# Nanobody mutations against an HK97-gp10 family protein

The binder covers a patch where helical surface meets an extended loop, with aromatic and small hydrophobic side chains bordered by charged ones. The target is an HK97-gp10 family putative phage morphogenesis protein from Anaerotignum faecicola. All structures and binding outcomes here are computed, and none is measured.

Target: MAKLTFTGLDGYIAQLEKLRQSADGITKKALYEGAGVTADEIRSAVEALPTDNDRSAGHYLKGITDEQKAALAKGLGVAPFQSEGDRIDTLVGFTGYSDIQTPKYPQGQPLALIARIAESGTSFSQKTPFVRKALKTAKPKAEAEMKKVFETEIKRTMKG

Starting nanobody: QVQLVESGGGLVQAGGSLRLSCAASGIHFILADIAWYRQDPGKQRALVARITNFGNTNYDDSVKGRFTISRDNAKNTVHLQMNSLKPEDTAVYYCNAYIPFLDEDYWGQGTQVTVSS

Predicted structure:
Amino acid sequence: MAKLTFTGLDGYIAQLEKLRQSADGITKKALYEGAGVTADEIRSAVEALPTDNDRSAGHYLKGITDEQKAALAKGLGVAPFQSEGDRIDTLVGFTGYSDIQTPKYPQGQPLALIARIAESGTSFSQKTPFVRKALKTAKPKAEAEMKKVFETEIKRTMKG
Amino acid sequence: QVQLVESGGGLVQAGGSLRLSCAASGIHFILADIAWYRQDPGKQRALVARITNFGNTNYDDSVKGRFTISRDNAKNTVHLQMNSLKPEDTAVYYCNAYIPFLDEDYWGQGTQVTVSS
Repeated sequence: MAKLTFTGLDGYIAQLEKLRQSADGITKKALYEGAGVTADEIRSAVEALPTDNDRSAGHYLKGITDEQKAALAKGLGVAPFQSEGDRIDTLVGFTGYSDIQTPKYPQGQPLALIARIAESGTSFSQKTPFVRKALKTAKPKAEAEMKKVFETEIKRTMKG
Repeated sequence: QVQLVESGGGLVQAGGSLRLSCAASGIHFILADIAWYRQDPGKQRALVARITNFGNTNYDDSVKGRFTISRDNAKNTVHLQMNSLKPEDTAVYYCNAYIPFLDEDYWGQGTQVTVSS
């Protein structure tokens, strides 16, 4: 039975623990800022949605109503990013109900329904794939912001 | 800097209504869960109502049916509509923003609500 004793390893272990804690904190900060950039793009896309308040019979709709657009703007949500391996995923969703009551939706139209009508259109309405387009625009901006956070925070941590 | 600014408090008679507002800045509001807490003199802050970033709500039993929390993500604001107010609703009301991604809370300065009998 041999006992091996090494000295000086406690300094390396402390550095790894410091770096590991800073890496977790850096990751959280980066993901938060990337999600924020993504949310900003989607909010801008909602604000840019075309509207059409004309509900007369036979009229082909160029967009949702102004009231529906305002409801989407109030109810936009971005789920926390989820990490699995080297992937970061988020969910953009519109959950809950608007105040827009109809016979079919006496509690109010679901926000998810309004978003789908805008995104995909109907037989009687123009599609505006605002979520897909916003995510495509947001992806490189979010990646750049997350990279900037990592680079800045790693540099700060390694100096200390 | 993160700022949460409450408004809409004041003096009201029992049975009356008030609408509290909380304006947030310095955070990505869409990513935050927002809550109202209240603190009676000499007591700890207690949850009144919470709304998640997706709009799910939770209320303390003492205010269910009387209070409604809502959020406007376009304006970065949360509101608490307080109806059928009772003297026991008298407290300082605080806006809270919880950011699950960071596991961080932010607090406003509070607004006084006083319900007279």

Numbering is sequential along each chain, with no antibody scheme. Residues belong to the nanobody unless marked as the target's. Each mutant is built from and compared with the current lead, initially the starting nanobody.

## 1. H28E/F101R

H28 in CDR1 hydrogen-bonds to target Y32 and E33, while F101 in CDR3 rests against target L31, Y32, P80 and F81. Does H28E/F101R damage modelled binding?

Prediction: It does, severely. No reliable complex emerges. Glutamate may repel target E33, and arginine may suit the hydrophobic patch poorly.

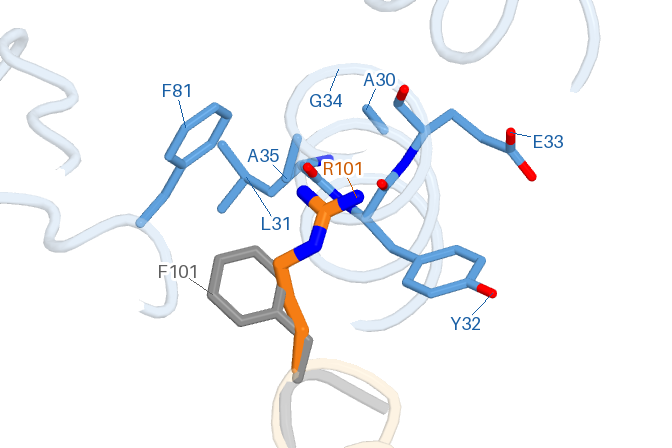
F101R, laid onto the earlier pose, near target L31, Y32 and F81, with the old side chain gray, the new one orange and target residues blue. In every panel, a dashed line is a polar contact in that particular model; the description keeps to bonds found in a majority of the models.

## 2. I30W/L31W/F54V/F101I

I30 touches target A39 and L76, and L31 meets target Y32, A35 and V78. F54 in CDR2 lies along target G77 to A79, and F101 reaches target F81. Does replacing all four deserve priority?

Prediction: No, binding falls. The placement becomes uncertain. Two tryptophans may crowd CDR1 while the smaller replacements give up aromatic packing.

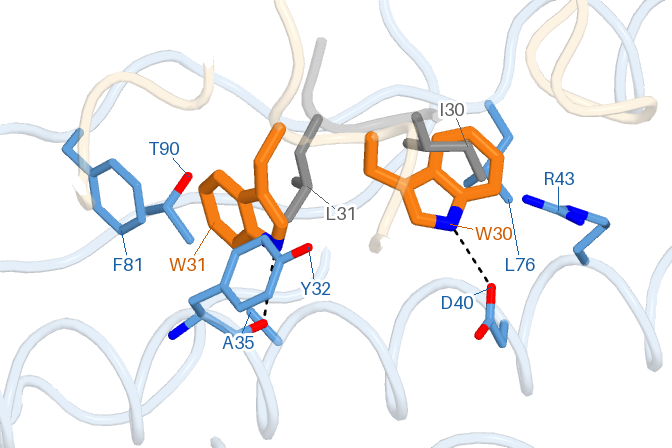
I30W and L31W near target Y32, A35, L76 and F81.

## 3. L31Y/D105N

L31 contacts target Y32, A35 and V78, while D105 in CDR3 has no lasting contact. Does L31Y/D105N tighten or loosen the modelled complex?

Prediction: It tightens it, and this mutant becomes the current lead. Y31 keeps leucine's partners and adds target F81, plausibly through its longer, aromatic reach. N105 stays uninvolved. Elsewhere, H28 gains target V37 and F101 gains target K28, while CDR2 loses some loop contacts.

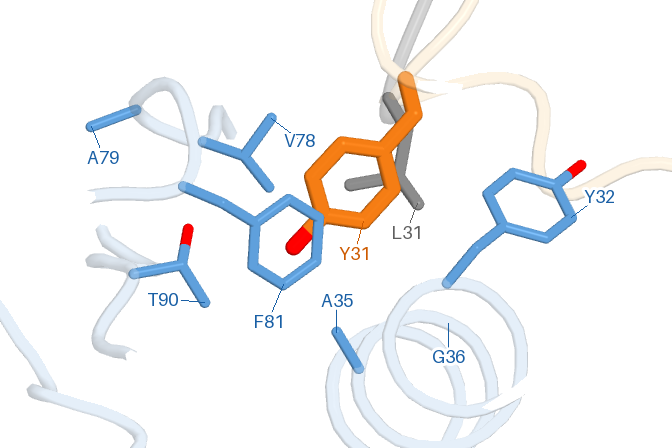
L31Y near target Y32, A35, V78 and F81.

## 4. I99L/Y106W

In CDR3, I99 leans on target Y32 and Y106 has no regular partner. Is I99L/Y106W expected to keep, gain or lose binding?

Prediction: It likely keeps about the same binding, and the current lead stays. L99 still meets target Y32, suggesting that either isomer serves. W106 finds no partner.

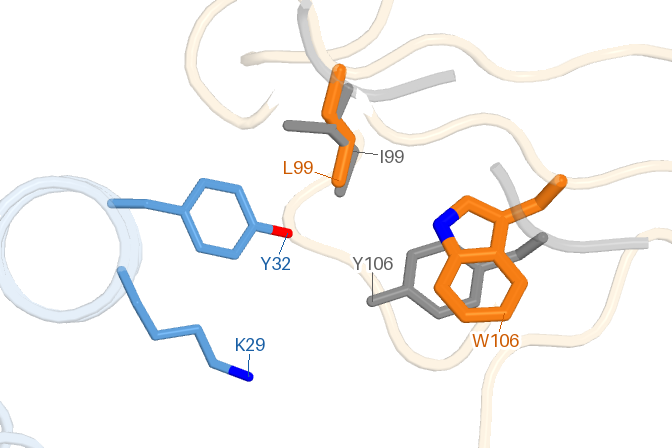
I99L and Y106W with target K29 and Y32.

## 5. Y31L/A32S/I34M/I99V

Y31 touches target Y32, A35, V78 and F81, and I99 touches target Y32. A32 and I34 in CDR1 make no consistent contact. Does this mutant leave modelled binding intact?

Prediction: No, it impairs binding. V99 retains target Y32, and S32 and M34 remain uninvolved. L31 loses target F81, a plausible cause, though the mutations cannot be separated.

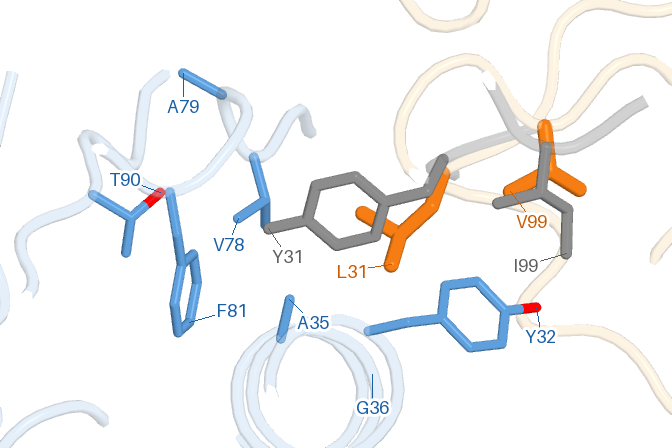
Y31L and I99V near target Y32, V78 and F81.

## 6. Y31I/F101D

Y31 spans target Y32, A35, V78 and F81, and F101 now meets target K28, L31 and F81. How does Y31I/F101D affect modelled binding?

Prediction: Unfavourably, as binding suffers. I31 keeps only target Y32 and V78. D101 touches target F81 and hydrogen-bonds to its backbone but loses target K28 and L31. That bond probably cannot repay the lost packing.

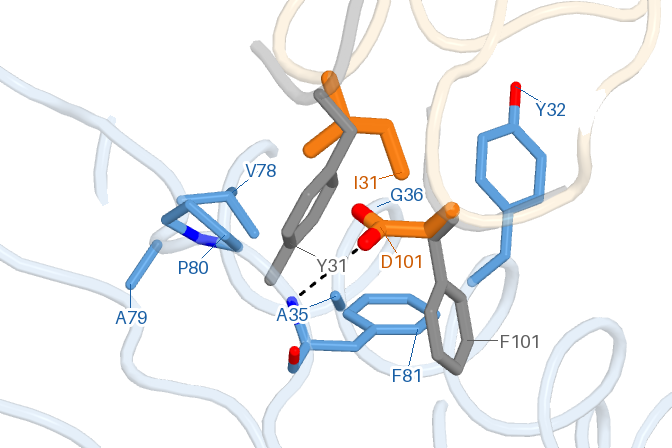
Y31I and F101D near target Y32, V78 and F81.

## 7. I27F/F54Y

I27 in CDR1 grazes target Y32, and F54 now rests on target P80. Does I27F/F54Y damage modelled binding?

Prediction: It doesn't. Binding improves, making this the current lead. F27 remains marginal and Y54 has no persistent contact, so their contacts do not explain the gain. Framework N73 gains a hydrogen bond to the backbone of target L76.

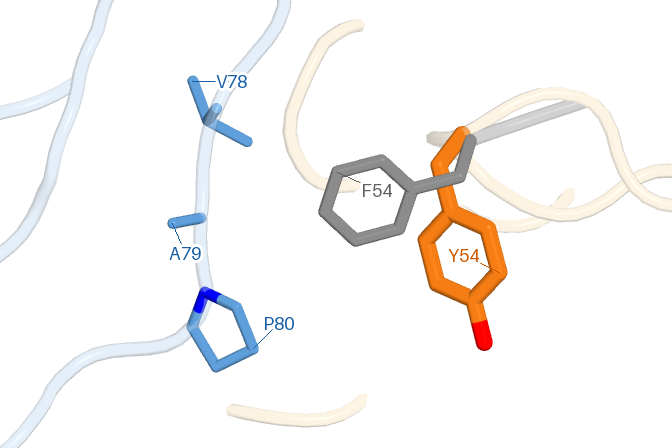
F54Y near target V78, A79 and P80.

## 8. H28Q/Y31L

H28 lies against target Y32, E33 and G36, hydrogen-bonding to the first two. Y31 bridges target Y32 and F81. Should H28Q/Y31L be prioritized?

Prediction: No, binding falls sharply. The model settles on no dependable arrangement. Glutamine can hydrogen-bond but may miss histidine's ring packing, while leucine probably falls short of target F81 again.

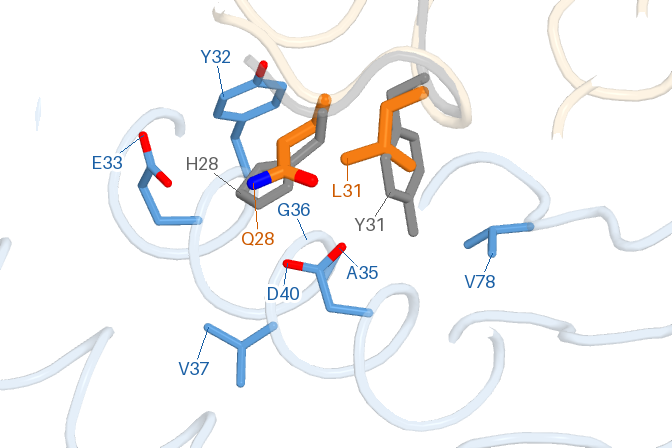
Y31L and H28Q near target Y32, E33, G36 and V78.

## 9. F101R/L102D

F101 touches target K28, L31 and F81, and its neighbour L102 touches target K28, K29 and Y32. Does F101R/L102D tighten or loosen the modelled complex?

Prediction: It loosens it greatly. No trustworthy placement remains. Aspartate might seem to suit the lysines, but leucine probably uses their hydrocarbon stems, and arginine brings like charge close to them.

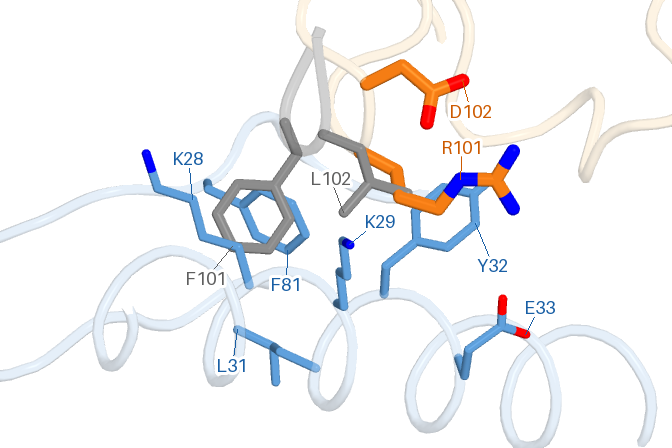
F101R and L102D near target K28, K29, Y32 and F81.

## 10. Y31H/L102P

Y31 contacts target Y32, A35, V78 and F81, while L102 covers target K28, K29 and Y32. Is Y31H/L102P expected to keep, gain or lose binding?

Prediction: It likely loses much of its binding. The docking is unresolved. Histidine is shorter and more polar than tyrosine, and proline may distort CDR3.

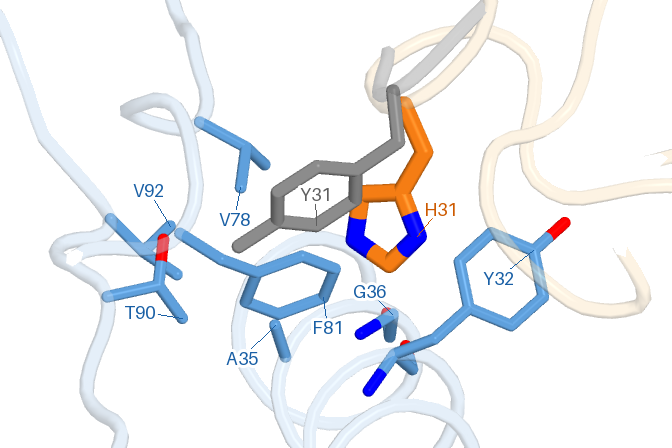
Y31H near target Y32, A35, V78 and F81.

## 11. I30V/F101L

I30 now lies along target L76, G77 and V78, and F101 meets target K28, L31 and F81. Does I30V/F101L leave modelled binding intact?

Prediction: No, it badly impairs binding. No credible complex forms. Both replacements are hydrophobic but smaller, suggesting that size and shape matter too.

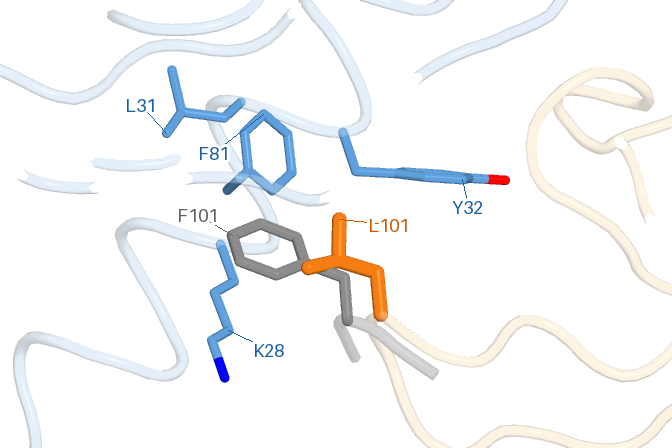
F101L near target K28, L31, Y32 and F81.

## 12. F101S/E104D

F101 sits against target K28, L31 and F81, while E104 in CDR3 has no stable contact. What effect does F101S/E104D have on modelled binding?

Prediction: A strongly unfavourable one. The binder's position is uncertain. Losing the phenyl ring is the likelier cause, although E104D could alter the loop.

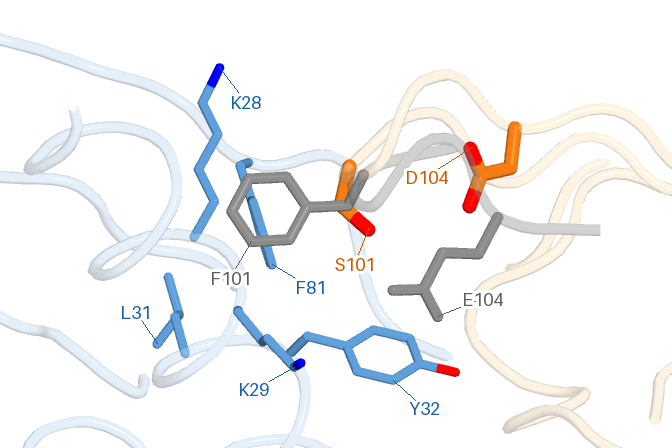
F101S and E104D with target K28, L31 and F81.

## 13. H28R/I30A

H28 hydrogen-bonds to target Y32 and E33, and I30 contacts target L76 to V78. Does H28R/I30A damage modelled binding?

Prediction: It does, heavily. No convincing fit appears. Arginine complements target E33 in charge but may fit poorly against the helix, and alanine probably leaves a gap.

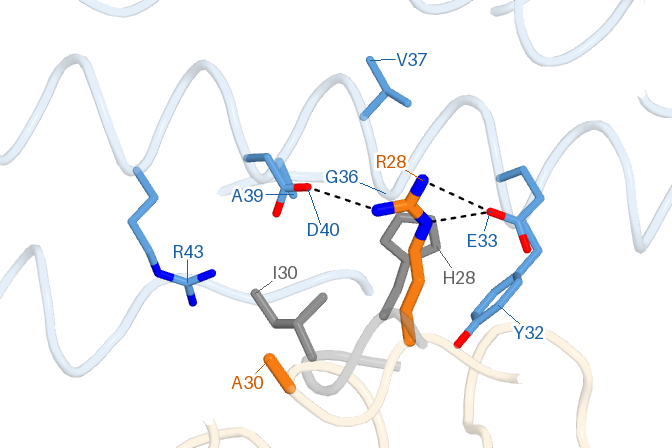
H28R and I30A near target Y32, E33, A39 and R43.

## 14. F27I/I30V/Y31I/N53M

F27 skims target Y32, and N53 in CDR2 skims target V78. I30 contacts target L76 to V78, and Y31 extends to target F81. Is this mutant worth prioritizing?

Prediction: No, binding drops steeply. V30 shifts to target A39 and R43, I31 misses target F81, and I27 and M53 make only glancing contact. F101 loses target K28. Shortening residues 30 and 31 may unsettle the fit.

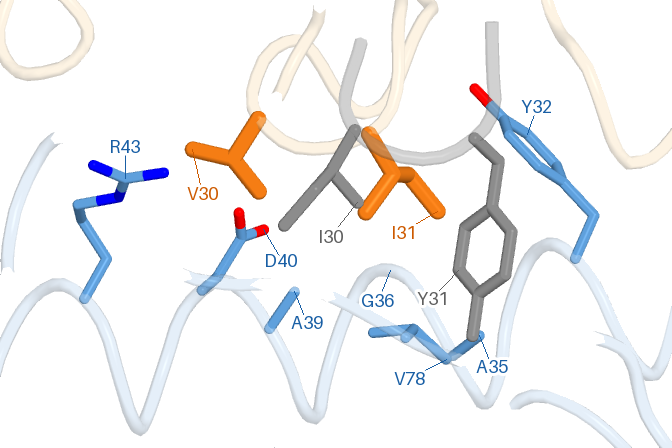
Y31I and I30V near target Y32, A35, A39 and R43.

## 15. F27R/F101Y

F27 only brushes target Y32, whereas F101 engages target K28, L31 and F81. Does F27R/F101Y tighten or loosen the modelled complex?

Prediction: It loosens it markedly. The model offers no reliable geometry. Tyrosine's hydroxyl may be unwelcome beside target L31, or arginine may disturb CDR1.

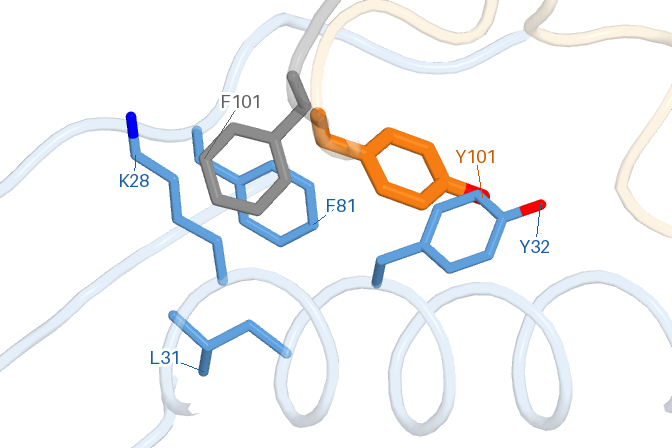
F101Y, laid onto the earlier pose, near target K28, L31 and F81.

## 16. F27I/I30L/I34M/T52S

F27 has marginal contact with target Y32, and I30 touches target L76 to V78. Neither I34 nor T52 in CDR2 holds a contact. Is this mutant expected to keep, gain or lose binding?

Prediction: It likely gains binding, and becomes the current lead. L30 touches target L76 and V78, I27 stays marginal, and M34 and S52 remain uninvolved. N73 trades its hydrogen bond to target L76 for a backbone one to target R43. Leucine may fit the loop better, but no mutation can be credited alone.

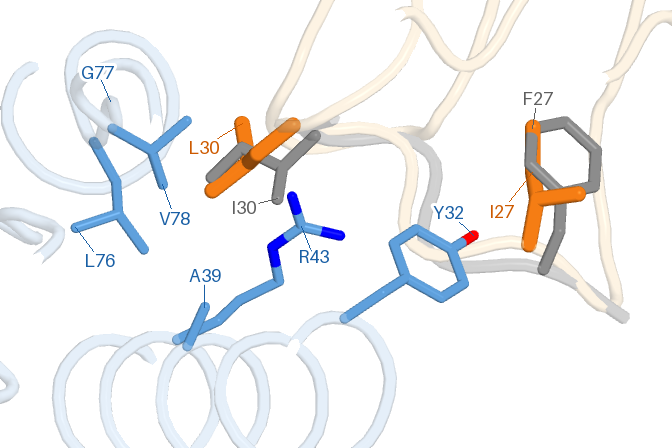
I30L and F27I near target Y32, L76 and V78.

## 17. F101Y/L102P

F101 contacts target K28, L31 and F81, and L102 contacts target K28, K29 and Y32. Does F101Y/L102P leave modelled binding intact?

Prediction: No, it greatly impairs binding. Y101 exchanges target L31 for K29, and P102 keeps only target K29. CDR3 thus loses hydrophobic partners, which may explain the decline.

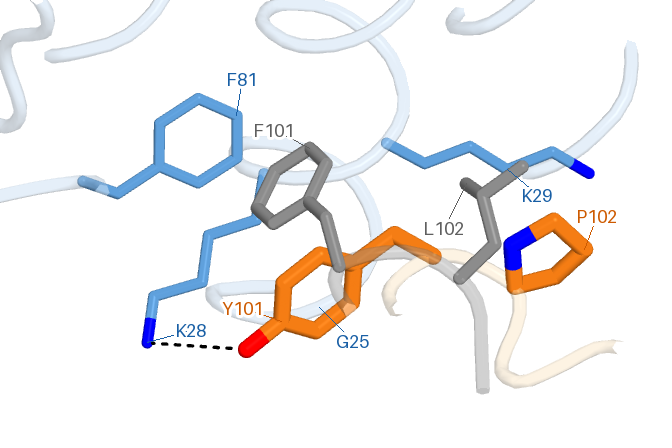
F101Y and L102P, with the old binder laid onto the new pose, near target K28, K29 and F81.

## What the predictions favor

Mutant 16 is the best design, predicted to bind far better than the start. It carries I30L, L31Y, I34M, T52S, F54Y and D105N.

Final nanobody: QVQLVESGGGLVQAGGSLRLSCAASGIHFLYADMAWYRQDPGKQRALVARISNYGNTNYDDSVKGRFTISRDNAKNTVHLQMNSLKPEDTAVYYCNAYIPFLDENYWGQGTQVTVSS

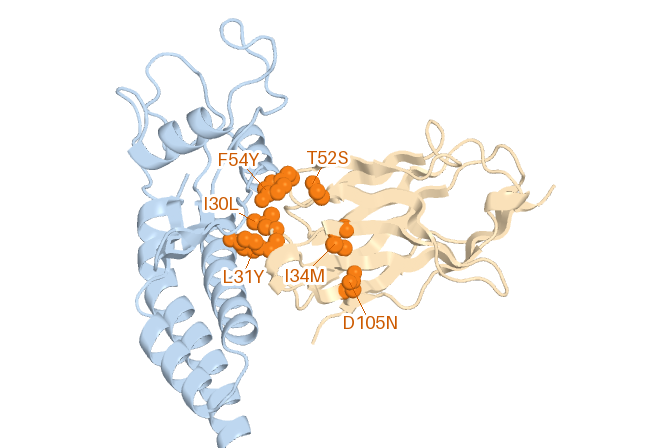
The final complex, with the target pale blue, the binder pale orange and side chains that differ from the start as orange spheres.

The predictions favor surrounding target Y32 with histidine at 28, tyrosine at 31, isoleucine or leucine at 99, and leucine at 102. H28 also hydrogen-bonds to target E33. Y31 reaches target F81 and, in the final model, hydrogen-bonds to target T90. Phenylalanine is favored at 101, against target K28, L31 and F81.

Along the target's loop, the models favor leucine or isoleucine at 30 and accommodate an aromatic at 54, where the final tyrosine meets target A79 and P80. Framework N73 and N76 supply hydrogen bonds to target R43.

The predictions argue against shrinking residues 30 or 31, putting charge or proline at 102, and replacing H28 or F101, even conservatively. Every mutant combines mutations, so these preferences remain inferences.